# Design review: a minibinder for a TrmB domain protein

The target is a TrmB N-terminal domain-containing transcription regulator from Thermoprotei.

Target sequence: MKVYEVLNRCPWTIVFLIRLKDLGGEASALEVAKETGVKSSIVKRAMWWLRKYGFVEEVPNVEPKRFKLKTEAYRFIEKLVMNMWVKGNTIVILWGKTYYAFIIRESKVIVKTVGKEVVDEARKLSVNVGNVKVRDISDGLGVPMNLASVILRVLKTMS

Starting binder, 65 residues: QDFFDDDFELELALLYFNKGMTYAEAAEYYKREKGVSPEELEEIEEYARMAAYFYAEEHGLKLFE

Modelled complex:
């Protein structure tokens, strides 16, 4: 089971790993697609990587193909969900010193990362501002607007 | 974003099916043409394998291996 490879090479697949567990640990790509709102072609590609990295196996002799969590994957998922927040189409996970923001769309899962220290600074700033905006974070922390937008999304997902 | 460039995946599949490249050859071809790093090369080889697999499934083709 290759945790480093998933986190570094295909972090977007983590969404499908978690949702496979929510479905009872075994499901078809179509069932996962319905659960996530992501089209099944994307789910099939996620399962390719999750199988390669040792989290998932194919159920033999079944049509349509079904995917099953390997026993070892449950520990990893338990750690992921301990520091997970969900709001709307966004999932935020804190892993180590990095926030991962997963933005779920029908045709893809967008992954953005931001350091924990930067988010902590932005949180302190938001206490003083009330209805904080992207520009407030950008100006207050001296970061680009695109990074400030990610930070704001993380803060809103966690509130 | 990451790894779901439809054009990139299609290009890799066609290197396999139309040009007869192995997955490693397709990755080396892409490295030579695009100037990618060694770390990216290993990742591109796996993308080529995946691209061929899904192209074969969608078009009713058989993989050569």
């Amino acid at each position: 089971m290759k945790v480093y490879e998933v986190l570094n090479r295909c972090p977007w697949t983590i969404v499908f790993l978690i949702r496979l567990k929510d479905l009872g640990g075994e499901a078809s790509a179509l069932e996962v697609a319905k659960e996530t709102g992501v089209k099944s072609s994307i789910v099939k590609r996620a399962m390719w990587w999750l199988r390669k990295y040792g989290f998932v196996e194919e159920v033999p002799n079944v049509e349509p193909k079904r995917f099953k969590l390997k026993t070892e994957a449950y520990r990893f998922i338990e750690k992921l969900v301990m520091n997970m927040w969900v709001k709307g189409n966004t999932i935020v996970i804190l892993w180590g010193k990095t926030y991962y923001a997963f933005i779920i769309r029908e045709s893809k899962v967008i992954v953005k990362t931001v350091g924990k220290e930067v988010v902590d600074e932005a949180r302190k700033l938001s206490v003083n501002v009330g209805n904080v905006k992207v520009r407030d974070i950008s100006d207050g922390l001296g970061v680009p607007m695109n990074l400030a937008s990610v930070i704001l999304r993380v803060l809103k997902t966690m509130s | 974003q990451d790894f779901f460039d439809d054009d990139f995946e299609l290009e890799l599949a066609l290197l396999y099916f139309n040009k007869g490249m192995t997955y490693a050859e397709a990755a080396e071809y892409y490295k030579r043409e695009k100037g990618v790093s060694p770390e990216e090369l290993e990742e591109i080889e796996e993308y080529a394998r995946m691209a061929a697999y899904f192209y074969a499934e969608e078009h009713g083709l058989k993989l050569f291996e």

The target's site combines basic and aromatic side chains. R9, K44, R45, W48, W49, K52 and Y53 lie in helices, and C10 and K65 in loops. The binder faces it mainly with helix 3.

Every structure here is a model, and every effect on binding is predicted from those models rather than measured. Each candidate is built from and compared with the reference, the best design so far. Changes always refer to binder residues.

## R49->Q and M50->F

In helix 3, binder R49 rests on target W48, while M50 lies against target R45, W48 and W49. Carrying these changes, the binder is predicted to bind far worse than the reference. No reliable pose emerges. A rigid ring may fit poorly where flexible methionine sat, though the lost arginine could also matter.

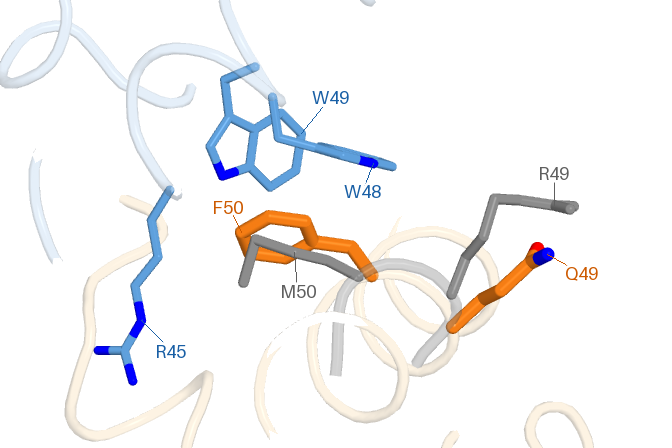
M50->F and R49->Q beside target R45, W48 and W49, with old side chains gray, new ones orange and target residues blue. The close-ups each come from a single predicted structure, whose polar contacts are dashed; the text counts only contacts that most of the models share.

## V36->I, Y47->F and M50->Q

Loop residue V36 has no stable target contact, Y47 touches target W49, and M50 sits among the target's tryptophans and R45. The predicted takeaway is that binding deteriorates sharply. The complex cannot be placed with confidence. Glutamine is about methionine's size but polar, which may suit this aromatic surface badly.

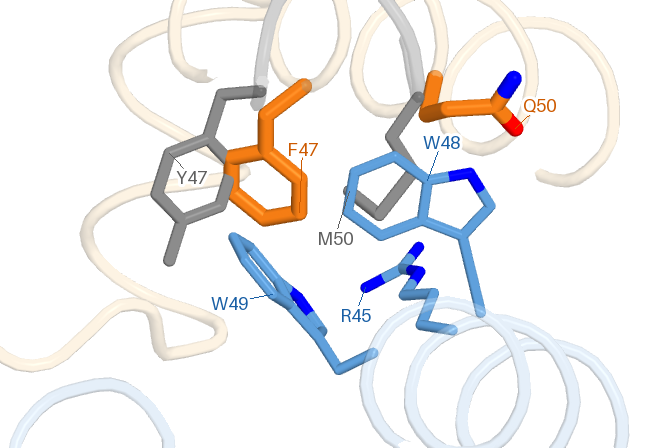
M50->Q and Y47->F with target R45, W48 and W49.

## E9->D, E46->D and E58->L

Binder E9 (helix 1) and E58 (helix 3) form salt bridges with target R45. Binder E46 hydrogen-bonds to target W48 and contacts W49 and K52. The computed call: much worse, with no dependable pose. Shortening two acids and removing another plausibly weakens the polar pairing.

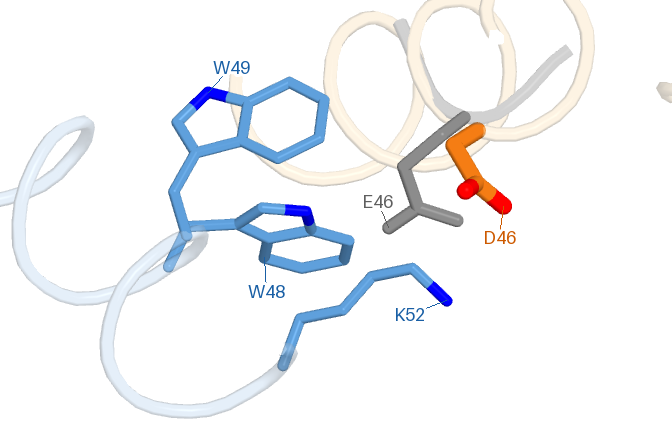
E46->D, overlaid on the reference pose, with target W48, W49 and K52.

## F4->Y and Y47->F

Binder F4, in the N-terminal loop, nestles against target W12, I42 and R45, and Y47 meets target W49. The variant's predicted grip loosens greatly, and its placement is uncertain. A hydroxyl at position 4 may be awkward to bury, but the pair does not establish that.

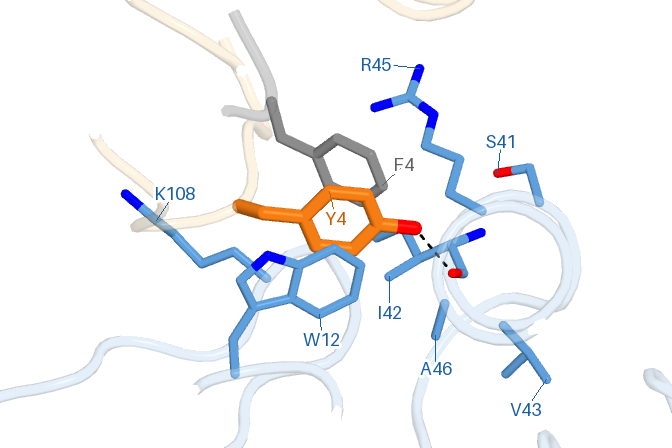
F4->Y among target residues including W12, I42 and R45.

## Y23->F, E43->Y and Y47->F

Y23, in helix 2, makes no lasting target contact. In helix 3, E43 only grazes target R9, and Y47 leans on target W49. What follows from these changes is a large predicted enhancement, and the candidate becomes the reference.

Binder Y43 now lies against target R9 and W49, F47 keeps the W49 contact, and F23 stays off the interface. The backbone of binder E39 gains a hydrogen bond to target R9, while binder F3 leaves target W12. Y43 is the likeliest contributor, since a ring can pack with both arginine and tryptophan, but it is not isolated. Y47->F, present in two earlier losses, is evidently compatible with a good model.

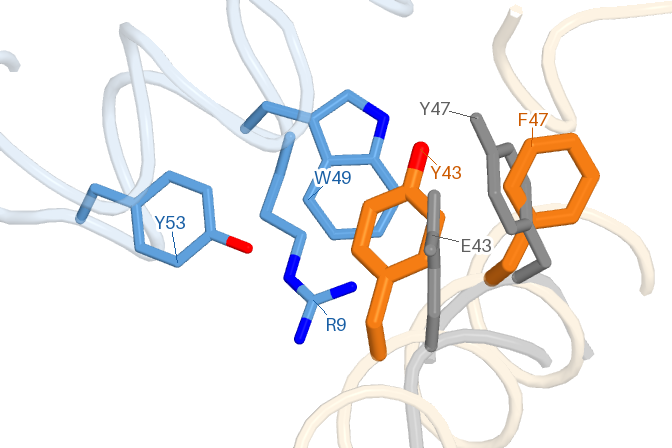
E43->Y and Y47->F with target R9, W49 and Y53.

## Y43->M and M50->V

Binder Y43 spans target R9 and W49, and M50 covers target R45, W48 and W49. With this pair, the binder is expected to bind much worse than the reference. No convincing pose forms. Hydrophobicity alone seems insufficient: methionine lacks a flat face, and valine is short and less suited to a helix.

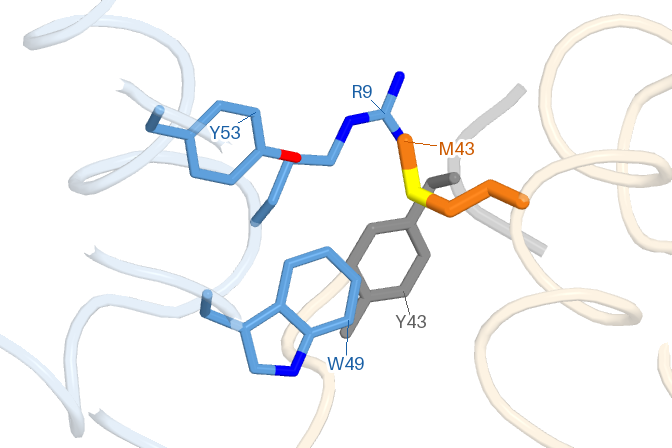
Y43->M with target R9, W49 and Y53.

## E9->D and E40->D

Binder E9 pairs with target R45, and E40, in helix 3, forms a salt bridge with target R9. Here the takeaway is a steep decline in predicted binding. The binder finds no trustworthy position. Both charges are preserved, which suggests that reach matters at one or both sites.

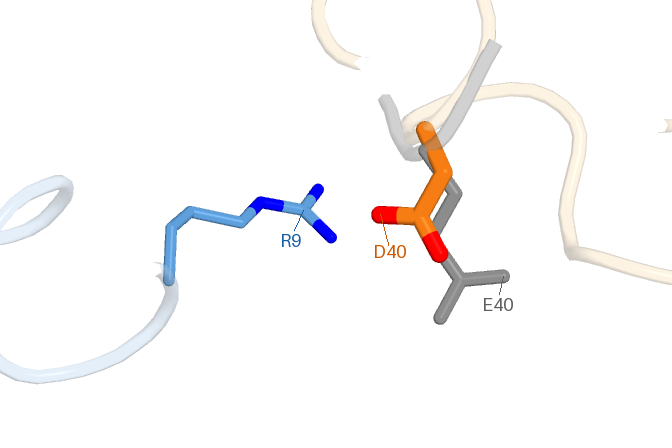
E40->D, overlaid on the reference pose, with target R9.

## E9->D, L12->V and Y43->E

Binder E9 bridges to target R45, L12 in helix 1 has no regular target partner, and Y43 contacts target R9 and W49. The predicted call: far worse. The pose is unresolved. Restoring the original glutamate removes the ring at 43, which may compound the shorter reach at 9.

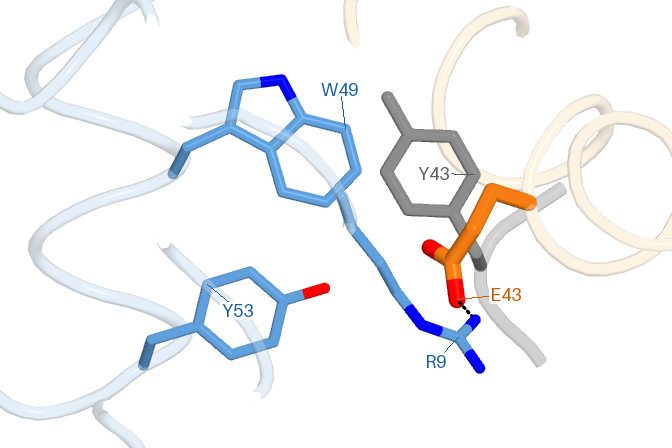
Y43->E with target R9, W49 and Y53.

## R49->M, Y53->R and E58->R

Binder R49 and Y53, both in helix 3, lie on target W48, and that tyrosine also hydrogen-bonds to target K65. Binder E58 pairs with target R45. The modelled grip loosens drastically, leaving no credible pose. New arginines facing an already basic surface probably bring repulsion.

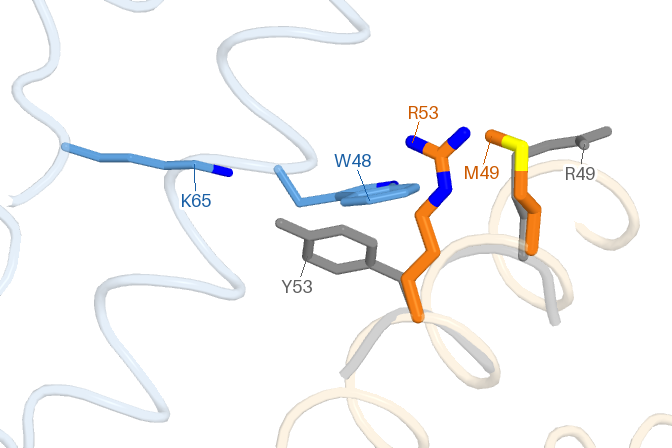
Y53->R and R49->M, overlaid on the reference pose, with target W48 and K65.

## F4->Y, Y43->E and M50->E

Binder F4 touches target W12, I42 and R45; Y43 touches target R9 and W49; M50 touches target R45, W48 and W49. The predicted consequence is severe impairment, without a settled pose. Although the site is basic, acids are probably poor substitutes for side chains that cover its tryptophans.

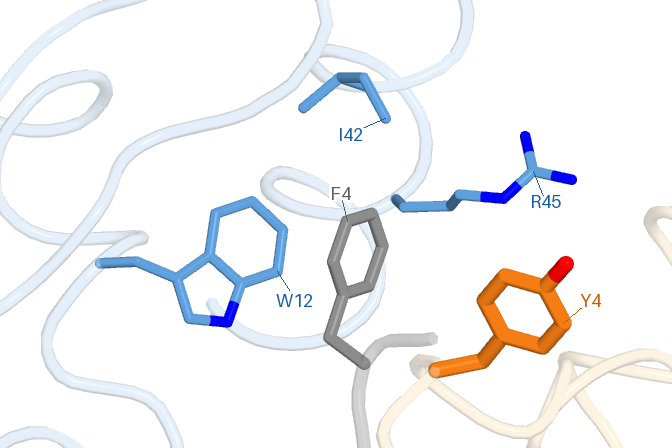
F4->Y, overlaid on the reference pose, with target W12, I42 and R45.

## F47->I and M50->W

Binder F47 rests on target W49, beside the patch that M50 occupies. Carrying both changes, the binder is predicted to bind far worse than the reference. Its position is indeterminate. Tryptophan may crowd position 50, and branched isoleucine may not reproduce the ring's packing at 47.

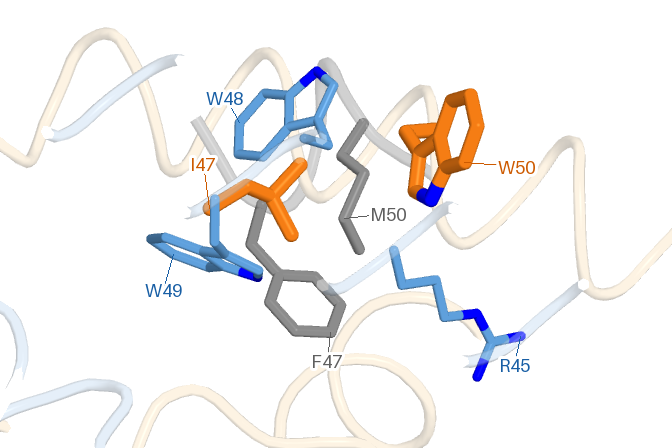
M50->W and F47->I with target R45, W48 and W49.

## F8->D and L12->M

Neither of these helix 1 residues consistently touches the target. The takeaway is that predicted binding improves, and both changes enter the reference.

The new residues also stay clear of the target. Binder F4 loses target W12 and R45, and the E39 backbone loses its bond to target R9, so those contacts appear dispensable. The contacts do not explain the gain.

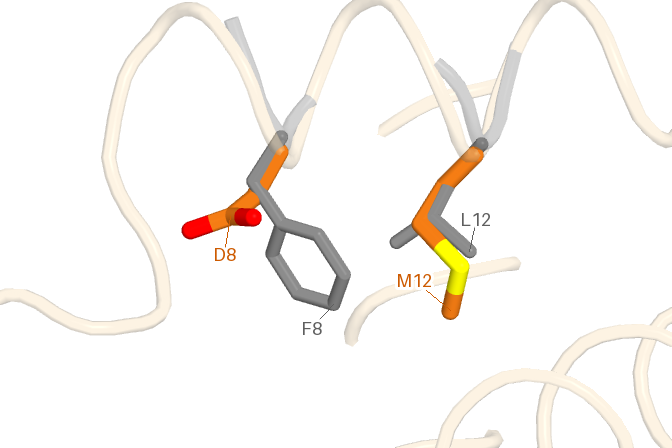
F8->D and L12->M, with no target residue near enough to draw.

## E11->K, Y30->M and K31->R

E11 lies in helix 1, and Y30 and K31 in helix 2, all without a persistent target partner. The computed call: better, and all three are carried forward. The replacements add no steady contact. An effect on the binder's own fold is possible, but the interface offers no explanation.

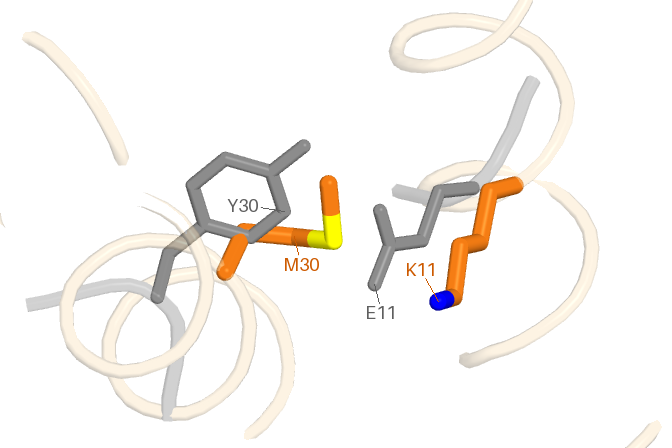
E11->K and Y30->M, with no target residue near enough to draw.

## E39->Q, E46->D and F47->L

In helix 3, E39 brushes target R9, and F47 contacts target W49. Binder E46 lies against target W48, W49 and K52, with a hydrogen bond to W48 and a salt bridge to K52. The variant's predicted grip loosens.

Binder Q39 has no stable contact, and L47 still reaches target W49. D46 retains target W49 and K52, salt bridge included, but loses W48 entirely. Aspartate appears too short to serve the whole patch.

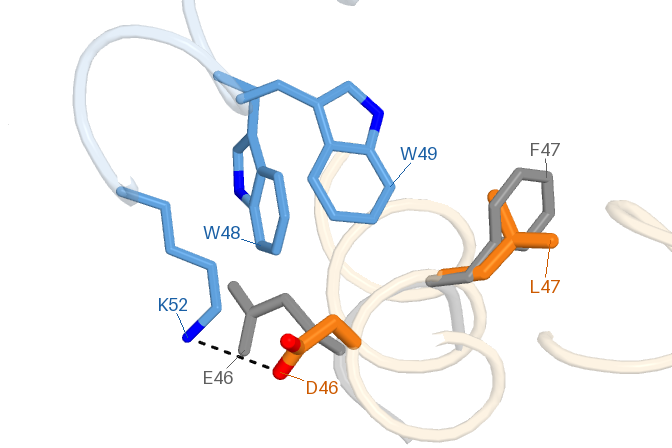
E46->D and F47->L with target W48, W49 and K52.

## E9->Y, E46->D and F47->M

Binder E9 bridges to target R45, E46 links target W48, W49 and K52, and F47 meets target W49. These changes bring a large predicted impairment.

Binder Y9 touches target R45 without the charge pairing, D46 again loses target W48, and M47 keeps target W49. The salt bridge from binder E40 to target R9 also disappears. Binder D6 gains bridges to target K39 and R45, and Y43 hydrogen-bonds to the target R9 backbone, but these apparently do not compensate.

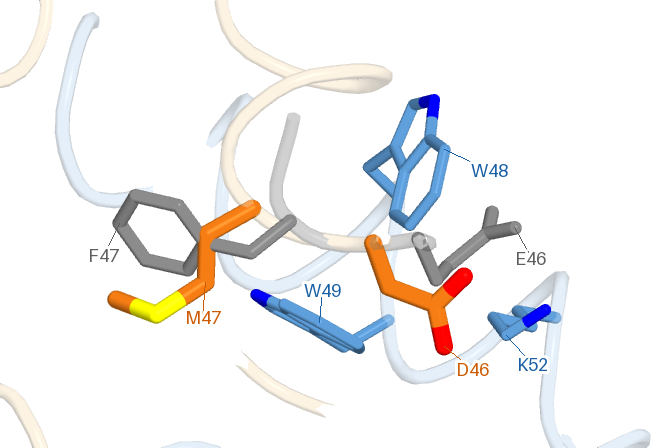
E46->D and F47->M with target W48, W49 and K52.

## F47->V and F54->Y

Binder F47 lies on target W49, and F54, further along helix 3, fits against target K44, R45 and W48. So changed, the binder is expected to bind far worse than the reference. No clear pose results. Valine may cover too little surface, or the added hydroxyl may lack room.

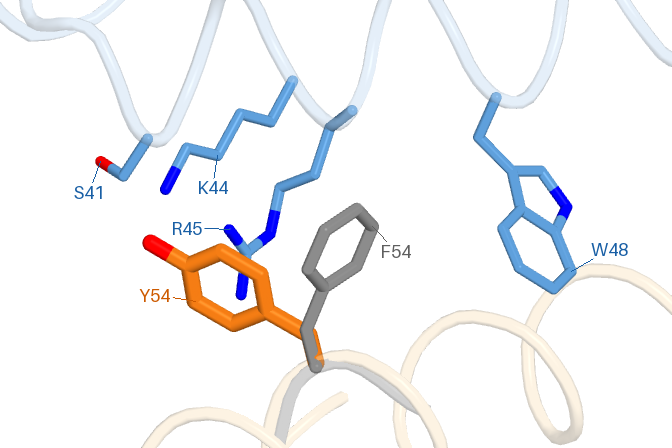
F54->Y, overlaid on the reference pose, with target S41, K44, R45 and W48.

## Q1->M, E40->D and Y43->D

The binder's N-terminal Q1 skims target R9, E40 forms a salt bridge with it, and Y43 contacts both target R9 and W49. The takeaway: predicted binding deteriorates.

Binder M1 gains a backbone-to-backbone hydrogen bond with target R9 and touches target W49. D40 loses its contact, while D43 takes up a salt bridge to target R9 but gives up W49. The rearrangement seems not to replace the tyrosine and the longer acid.

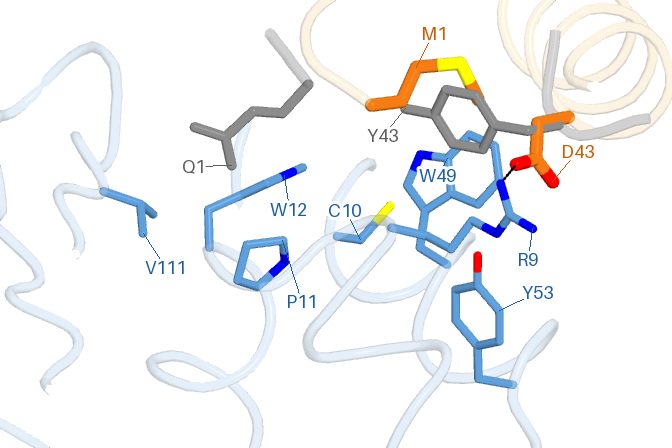
Y43->D and Q1->M among target residues including R9, W12 and W49.

## E9->R and Y43->M

Binder E9 pairs with target R45, and Y43 sits against target R9 and W49. The predicted call: much worse. The model yields no secure pose. Charge reversal likely sets arginine against arginine, while position 43 again loses its ring.

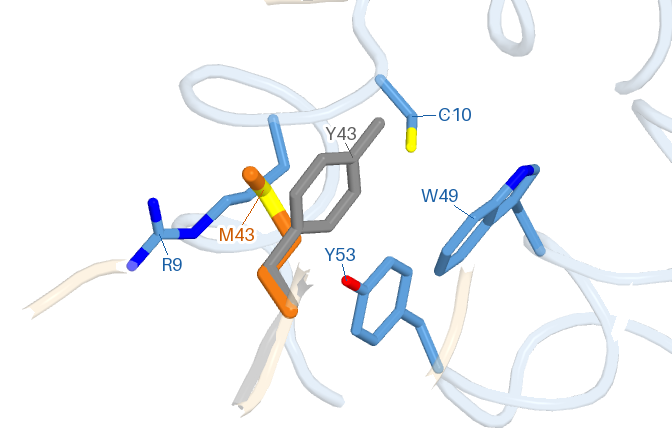
Y43->M, overlaid on the reference pose, with target R9, C10, W49 and Y53.

## E46->D and E58->M

Binder E46 engages target W48, W49 and K52, and E58 bridges to target R45. The modelled grip loosens substantially. D46 keeps target W49 and K52 but not W48, M58 makes no lasting contact, and the pose shifts. These glutamates may help hold helix 3 in register.

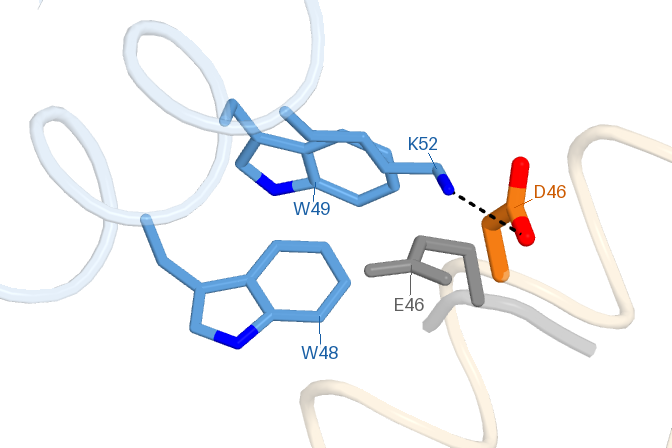
E46->D with target W48, W49 and K52.

## The resulting design

The best design is the candidate that adds E11->K, Y30->M and K31->R, having inherited Y23->F, E43->Y, Y47->F, F8->D and L12->M. It is predicted to bind far better than the start, with a confidently modelled interface.

Final sequence: QDFFDDDDELKMALLYFNKGMTFAEAAEYMRREKGVSPEELEYIEEFARMAAYFYAEEHGLKLFE

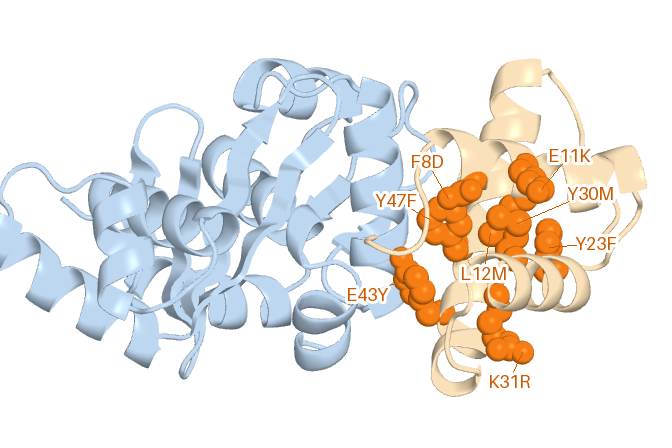
The final complex, with the target pale blue, the binder pale orange and side chains that differ from the start as orange spheres.

## What this target wants

The predictions favor a helix that covers target W48 and W49 with aromatic and flexible nonpolar side chains. On the binder, that means tyrosine at 43, phenylalanine at 47 and 54, and methionine at 50, with R49 and Y53 flanking target W48 and the latter reaching target K65.

Around this core, they favor full-length glutamates: binder E9 and E58 for target R45, E40 for target R9, and E46 for target W48 and K52.

They disfavor shortening or removing those acids, introducing positive charge at binder 9, 53 or 58, replacing the rings at 43 and 47 with non-aromatic side chains, and altering M50 or F54. Changes away from the interface can help, for reasons the contacts do not reveal. Because every candidate combines changes, these preferences are inferences, strongest where they recur, at binder positions 9, 43, 46, 47, 50 and 58.